The target is a tail protein from a viral metagenome, possibly a single domain of it.

Target sequence: MRAQITHRMEKVGPETVAILDDVTSGTFTFRKSGWLRAIEWESSNYASAATFTIAIADADGFTLYTSGALAHDSSGYIADVNRIIVDEEHTVTVTTGDPGVGGASINVTLLMER

Starting binder: ESYKQRLIRKPMKLIKKVKKKSNSPSVKKLLKFMEKELKKMEKNDDGPEPSEDEAATYFSIYRTLKRILKAVQ

Backbone model:
Amino acid sequence: MRAQITHRMEKVGPETVAILDDVTSGTFTFRKSGWLRAIEWESSNYASAATFTIAIADADGFTLYTSGALAHDSSGYIADVNRIIVDEEHTVTVTTGDPGVGGASINVTLLMER
Amino acid sequence: ESYKQRLIRKPMKLIKKVKKKSNSPSVKKLLKFMEKELKKMEKNDDGPEPSEDEAATYFSIYRTLKRILKAVQ
């Protein structure tokens, strides 16, 4: 017999990741368990033409998820991430490469079912 | 190592901790059932993403192990 499971979408963030000129990535950590379904993001218009990626690692440094290339000066919604997040510290890494003069600011929100 | 293989290691570590802290036959039986369910997930590796049922089972196992560990401390 299967019990009905109620899922609620909860957010981690938005977290702002600032990446300075001559720096290639920035991070934040979170500790919220659930089924990570999606990622919302928004990027400033940074000077470099480089795309960026968003990756998530578990407490032992294992990469659970990495995005494809995302465009700066844009916003987006990555559906179907579908990664199980357990109750331990996770690290989100945003990698732009060198964003150039003025740096980059990327907002990241994780959408989790609990 | 695949995502599912990595994922399964976490509750397996908790199972080892529960085994060290409890000699209860009912707990041992429950742990054996949990190991069986986790091995099913590993064998059904059709891709990196768990199904709805796999995710529900995984979270049920993980939460139960956490409760048992808290109770036996």

The structures here were predicted, and every binding outcome was computed from them rather than measured.

The first design combined K13R in helix 1 with K66H in helix 3. Lys13 had no lasting contact with the target, and Lys66 only grazed target Asp87. The predicted interaction was essentially unaffected, so the starting binder remained the incumbent. Arg13 formed a salt bridge with target Asp60, while His66 made no consistent contact. An extra ion pair at the edge may be worth little when water competes for the charges.

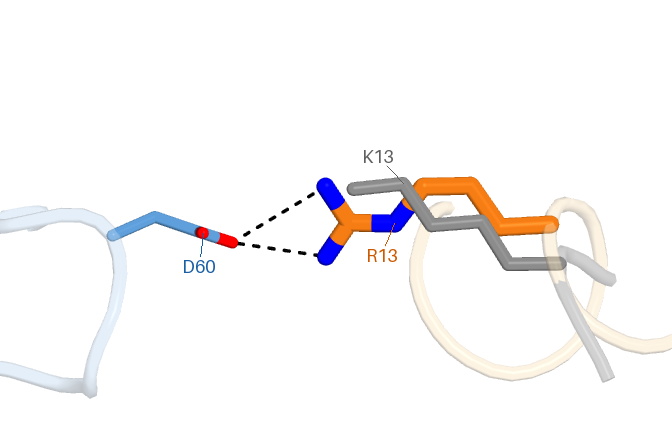
K13R beside target Asp60, with the old side chain in gray, the new one in orange and target residues in blue. Dashes in these pictures mark polar contacts in a single prediction; the description keeps to bonds found in a majority of the models.

A55E and F59L came next, both in helix 3. Ala55 lay against target Trp35 and Ile84, and Phe59 covered the same residues and Gly34. Predicted affinity stood below the incumbent's, and the pair was dropped. The binder could not be placed reliably, leaving no contacts to interpret. A carboxylate on this nonpolar patch was a plausible culprit, though the changes were not separated.

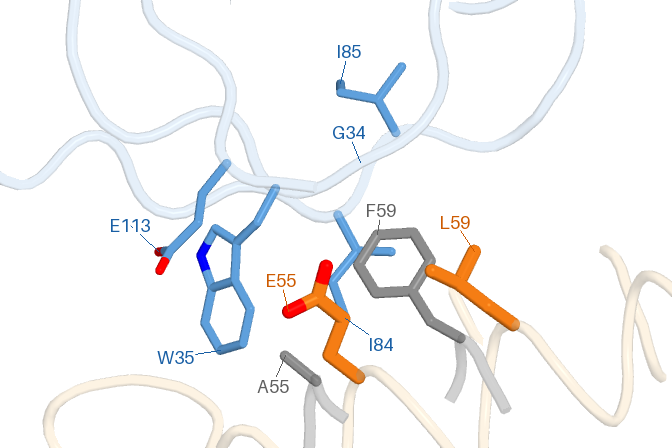
F59L and A55E near target Gly34, Trp35, Ile84, Ile85 and Glu113.

The following design paired Y3A in helix 1 with P50V in the loop before helix 3. Tyr3 touched target Leu64 and Arg83 and hydrogen-bonded to the Ile84 backbone, while Pro50 rested on Ile84. Binding was predicted to stay about the same, and neither change was kept. Ala3 lost contact, but Val50 still touched Ile84, and its backbone now hydrogen-bonded to target Trp35 and the Asn82 backbone. Gains in the loop may have offset losses in helix 1.

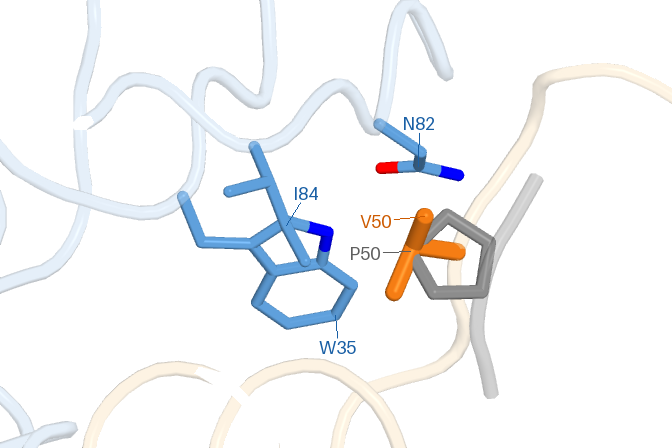
P50V with target Trp35, Asn82 and Ile84.

P50A was then combined with F59L, replacing the proline on target Ile84 and the phenylalanine over Gly34, Trp35 and Ile84. The binder was expected to show a large gain in affinity, and this design became the incumbent. Ala50 made the same backbone hydrogen bonds as valine had, and Leu59 kept Gly34 and Ile84 but left Trp35. Binder Pro48 also reached target Arg83, and binder Arg63 hydrogen-bonded to target Ser33. Proline has no amide hydrogen to donate, so replacing it probably helped the loop pair with the target's strand, although leucine may share the credit.

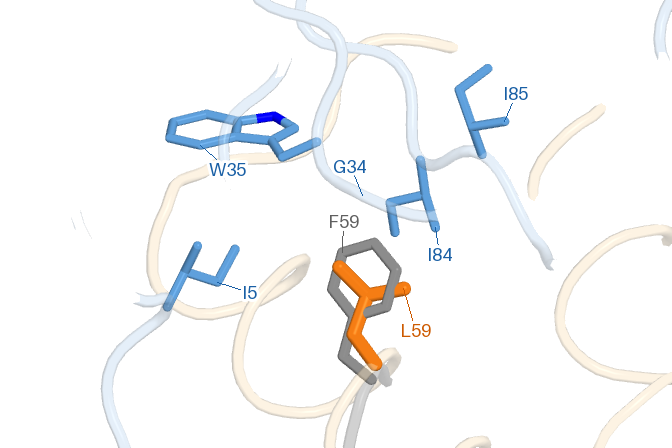
F59L among target Ile5, Gly34, Trp35, Ile84 and Ile85.

On that background, P48D changed the loop proline that lay against target Arg83. The modelled binder likely bound more loosely, and proline stayed. Asp48 only brushed target Asn82 and Arg83, forming no salt bridge despite the opposite charge nearby. The proline ring probably offered a better surface, and may also have steadied the loop.

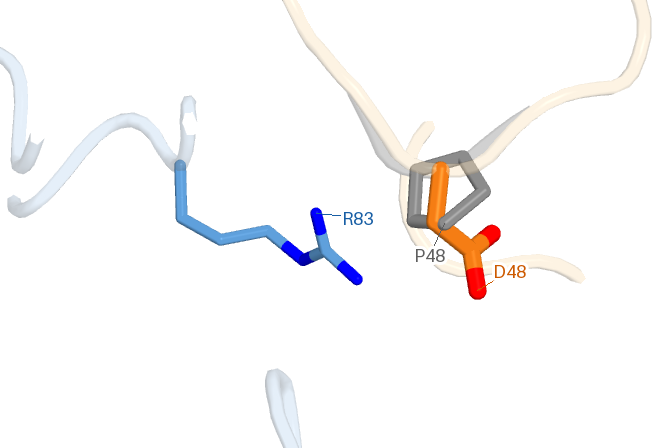
P48D beside target Arg83.

K10S shortened a helix 1 lysine that lay along target Val86 and Glu88 and formed a salt bridge with the latter. The predicted interaction suffered badly, and the change was discarded. Ser10 made no lasting contact. Lysine apparently served twice here, with its aliphatic stem against the valine and its charge in an acidic neighborhood.

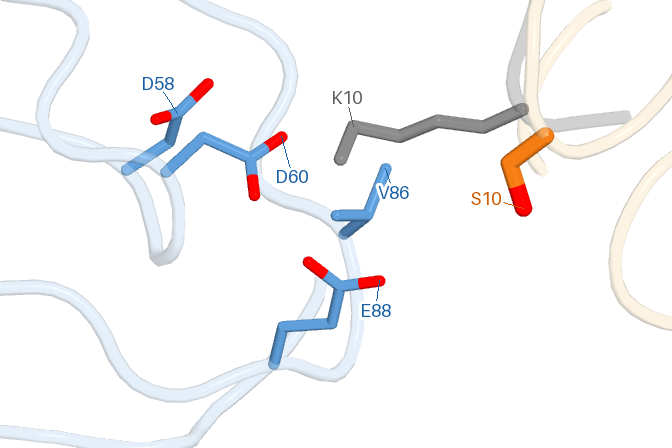
K10S with target Asp58, Asp60, Val86 and Glu88.

Next, A50P was joined by A56G in helix 3. Ala50 held the loop's backbone hydrogen bonds and touched target Ile84, while Ala56 met target Gln4 and Ile5. Computed affinity fell far below the incumbent's, so both alanines stayed. Pro50 still touched Ile84, but the hydrogen bonds disappeared, as did the contact between binder Pro48 and target Arg83. Gly56 scarcely reached the target. This fitted a role for the loop backbone, though glycine could also have weakened the helix.

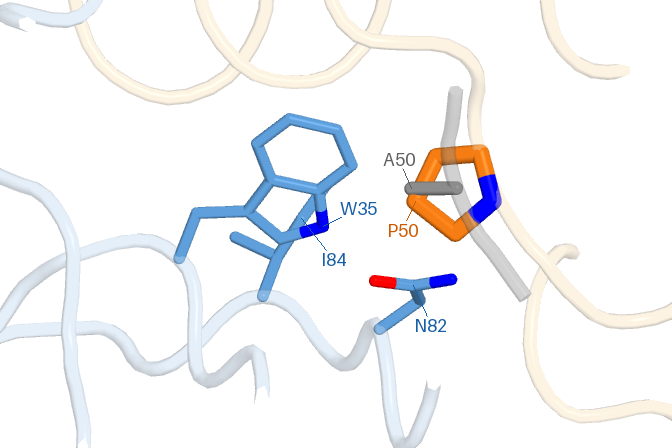
A50P with target Trp35, Asn82 and Ile84.

Another design combined R6E in helix 1 with A55Y. Arg6 formed salt bridges with target Asp58 and Asp60 and leaned on Phe62, and Ala55 sat on target Trp35 and Ile84. Binding was predicted to be much weaker, and the incumbent held. Glu6 kept Phe62 but put a negative charge beside the aspartates. Tyr55 extended to target Gly34, while binder Ala50 lost its hydrogen bond to Trp35. Repulsion and crowding could each have contributed.

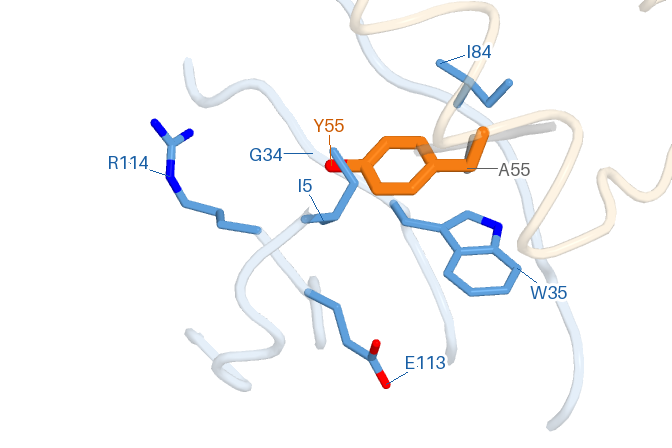
A55Y among target Ile5, Gly34, Trp35, Ile84, Glu113 and Arg114.

A56S and L59M altered the alanine on target Gln4 and Ile5 and the leucine on target Gly34 and Ile84. A loss of affinity was predicted, and neither was retained. Ser56 made no consistent contact, and Met59 kept only Gly34. Thinner nonpolar packing along helix 3 was the likely cost.

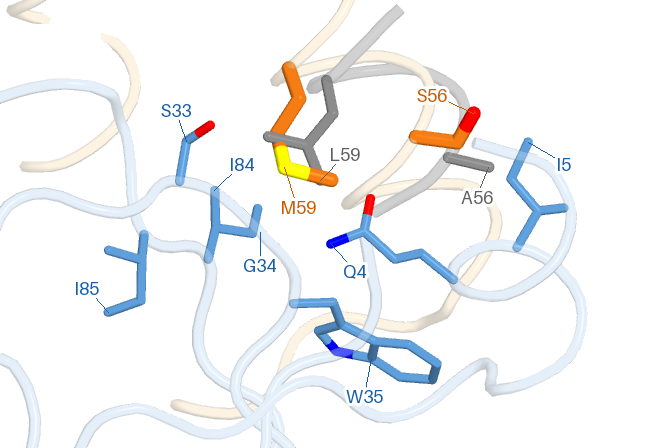
L59M and A56S near target Gln4, Ile5, Gly34, Trp35 and Ile84.

Y58D and R63F also lay in helix 3. Tyr58 covered target Ile84 and Val86, while Arg63 hydrogen-bonded to target Ser33, close to the like charge of Arg114. This variant likely bound far more loosely in the model and was set aside. No dependable binding geometry emerged. Putting a charge over hydrophobic side chains could explain that, as could losing the bonds to Ser33.

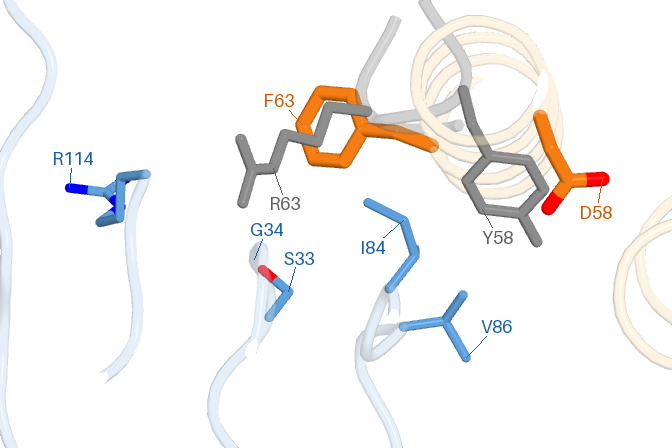
R63F and Y58D with target Ser33, Gly34, Ile84, Val86 and Arg114.

R6H alone replaced the arginine that paired with target Asp58 and Asp60 and touched Phe62. The predicted interaction benefited, making this the new incumbent. His6 hydrogen-bonded to Asp58 and lay against Asp60 and Phe62. The salt bridges were evidently dispensable, perhaps because a compact ring could both donate a hydrogen bond and fit closely, with less flexibility to give up.

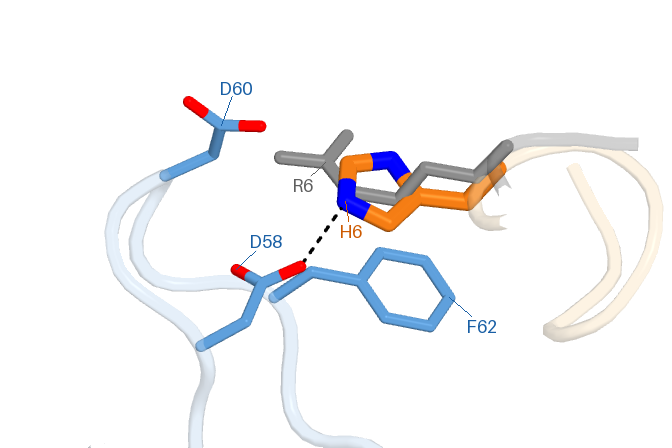
R6H with target Asp58, Asp60 and Phe62.

A55P and R63L then replaced the alanine on target Trp35 and Ile84 and the arginine bonded to target Ser33. Expected affinity stood below the incumbent's, and both were dropped. Pro55 kept the alanine's contacts, but Leu63 disengaged, and binder Pro48 and Glu49 lost their respective holds on target Arg83 and Asn82. Relieving the repulsion near target Arg114 seemingly did not repay the lost hydrogen bond, or proline disturbed the helix and adjoining loop.

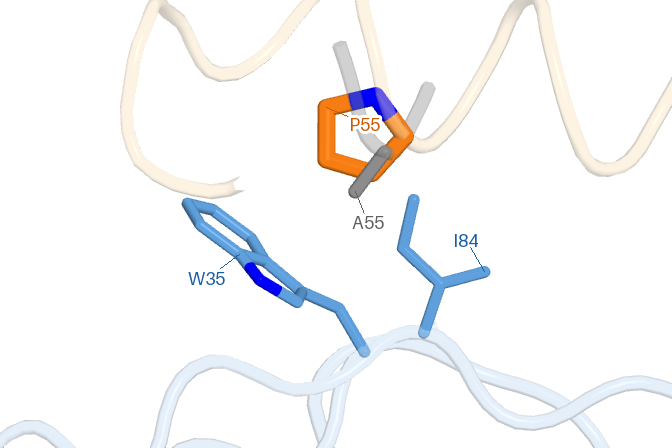
A55P against target Trp35 and Ile84.

The next pair was A50M and L59F, at the alanine bonded to target Trp35 and Asn82 and the leucine over target Gly34 and Ile84. Predicted binding weakened sharply, leaving the incumbent in place. Met50 touched Ile84 but lost the backbone hydrogen bonds. Phe59 regained Trp35, while binder Arg63 let go of target Ser33. Methionine has an amide hydrogen, so avoiding proline was not enough; added bulk at either position may have shifted the binder.

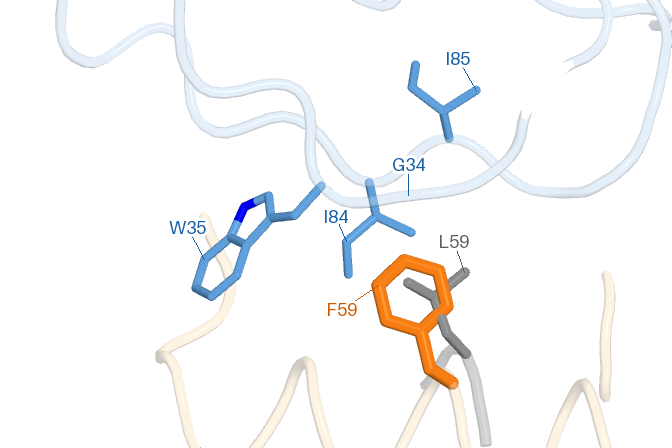
L59F with target Gly34, Trp35, Ile84 and Ile85.

E1K and L59I changed the N-terminal glutamate, which grazed target Phe62, and the leucine on target Gly34 and Ile84. A large loss of affinity was computed, and the design was discarded. Both new residues touched what their predecessors had, so the contacts did not explain the result. Isoleucine's branch near the backbone may have fitted less well, but the charge reversal could not be excluded.

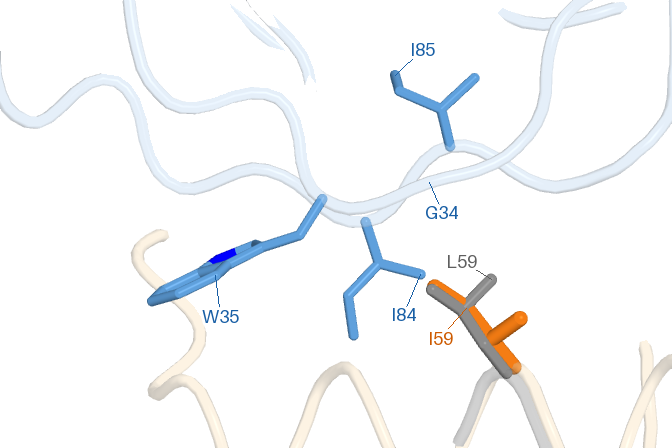
L59I with target Gly34, Trp35, Ile84 and Ile85.

L7Y enlarged a helix 1 leucine that rested on target Ile84. The variant was predicted to bind much more loosely, and leucine stayed. Tyr7 added contact with target Leu64 and a hydrogen bond to the Ile84 backbone. However, binder Tyr3 lost target Phe62, binder Lys10 lost Val86 and binder Glu49 lost its bond to Asn82. The ring probably made room for itself at its neighbors' expense.

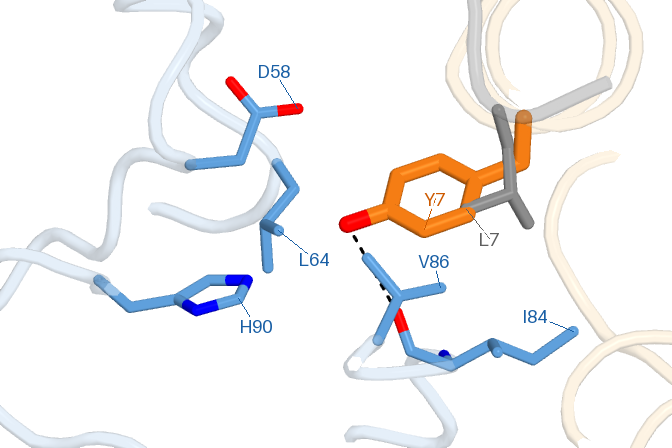
L7Y among target Asp58, Leu64, Ile84, Val86 and His90.

Y3V was combined with T57I in helix 3. Tyr3 touched target Phe62, Leu64 and Arg83 and bonded to the Ile84 backbone, whereas Thr57 had no regular contact. The modelled interaction benefited, and this design took over as incumbent. Val3 kept only Phe62 and Leu64, and Ile57 remained off the interface. A smaller nonpolar group may have sufficed at position 3, or isoleucine may have helped the binder's own fold; the contacts could not decide.

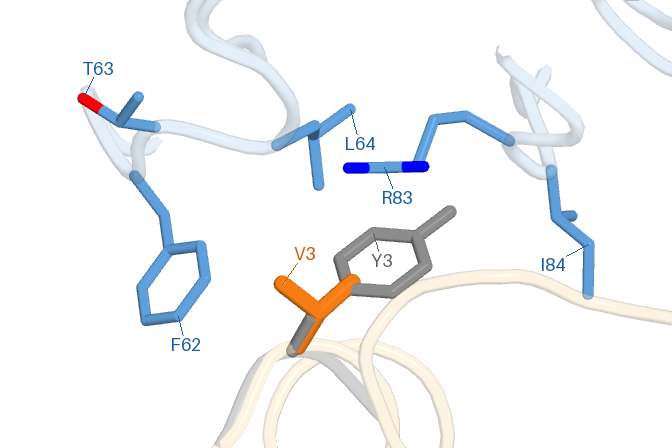
Y3V with target Phe62, Thr63, Leu64, Arg83 and Ile84.

H6Y replaced the histidine that by then hydrogen-bonded to target Asp58 and Asp60 and lay against Asp60 and Phe62. Predicted affinity stood far below the incumbent's, and histidine was retained. The complex could not be modelled with confidence. Tyrosine's longer ring may have been unable to fit while keeping those hydrogen bonds.

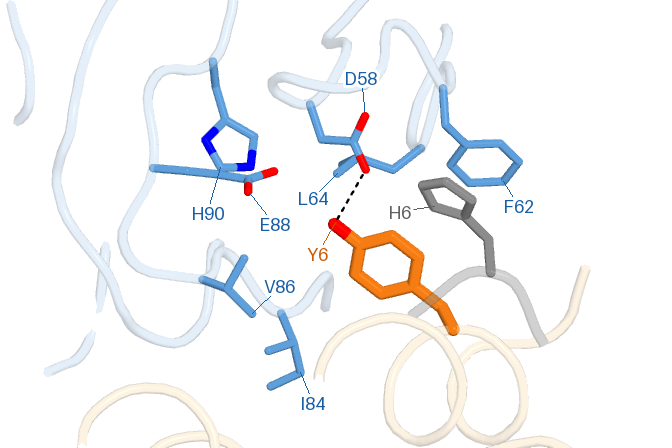
H6Y near target Asp58, Phe62, Leu64, Ile84, Val86 and Glu88.

The best design overall therefore carried Y3V, R6H, P50A, T57I and F59L. Its interface was modelled confidently, and its predicted binding was far better than the starting binder's.

Final binder: ESVKQHLIRKPMKLIKKVKKKSNSPSVKKLLKFMEKELKKMEKNDDGPEASEDEAAIYLSIYRTLKRILKAVQ

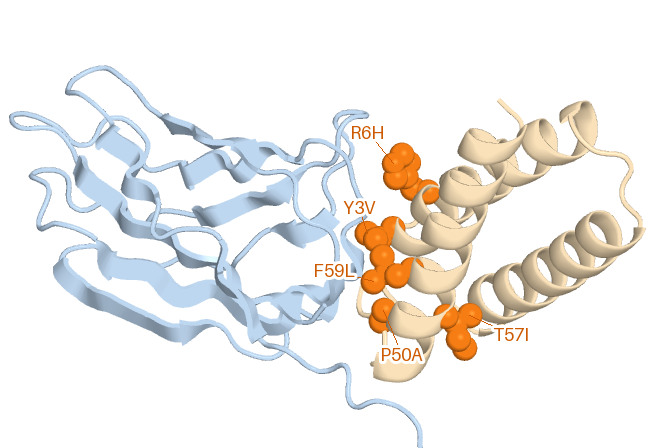
The final complex, with the target in pale blue, the binder in pale orange and the side chains that differ from the start as orange spheres.

For this target, the predictions favored close nonpolar packing around Ile84 and neighboring Gly34, Trp35 and Val86, supplied by binder Leu7, Ala50, Ala55, Tyr58, Leu59 and Tyr62. They favored a small residue at position 50, with its backbone free to bond to target Trp35 and Asn82, and Pro48 against target Arg83. The acidic patch of target Asp58, Asp60 and Glu88 was best met by a compact hydrogen-bond donor, His6, and a long cation, Lys10. At the margins, the preferred design set Val3 on target Phe62 and Leu64, and Arg63 beside target Ser33.

The predictions disfavored tyrosine at binder position 6 or 7, serine at 10 and aspartate at 48. Less certainly, because these changes came in pairs, they argued against acids at 6, 55 or 58, proline or bulk at 50 or 55, and giving up Ala56, Leu59 or Arg63. Throughout, an added contact was a poor guide to predicted affinity, especially when it displaced those around it.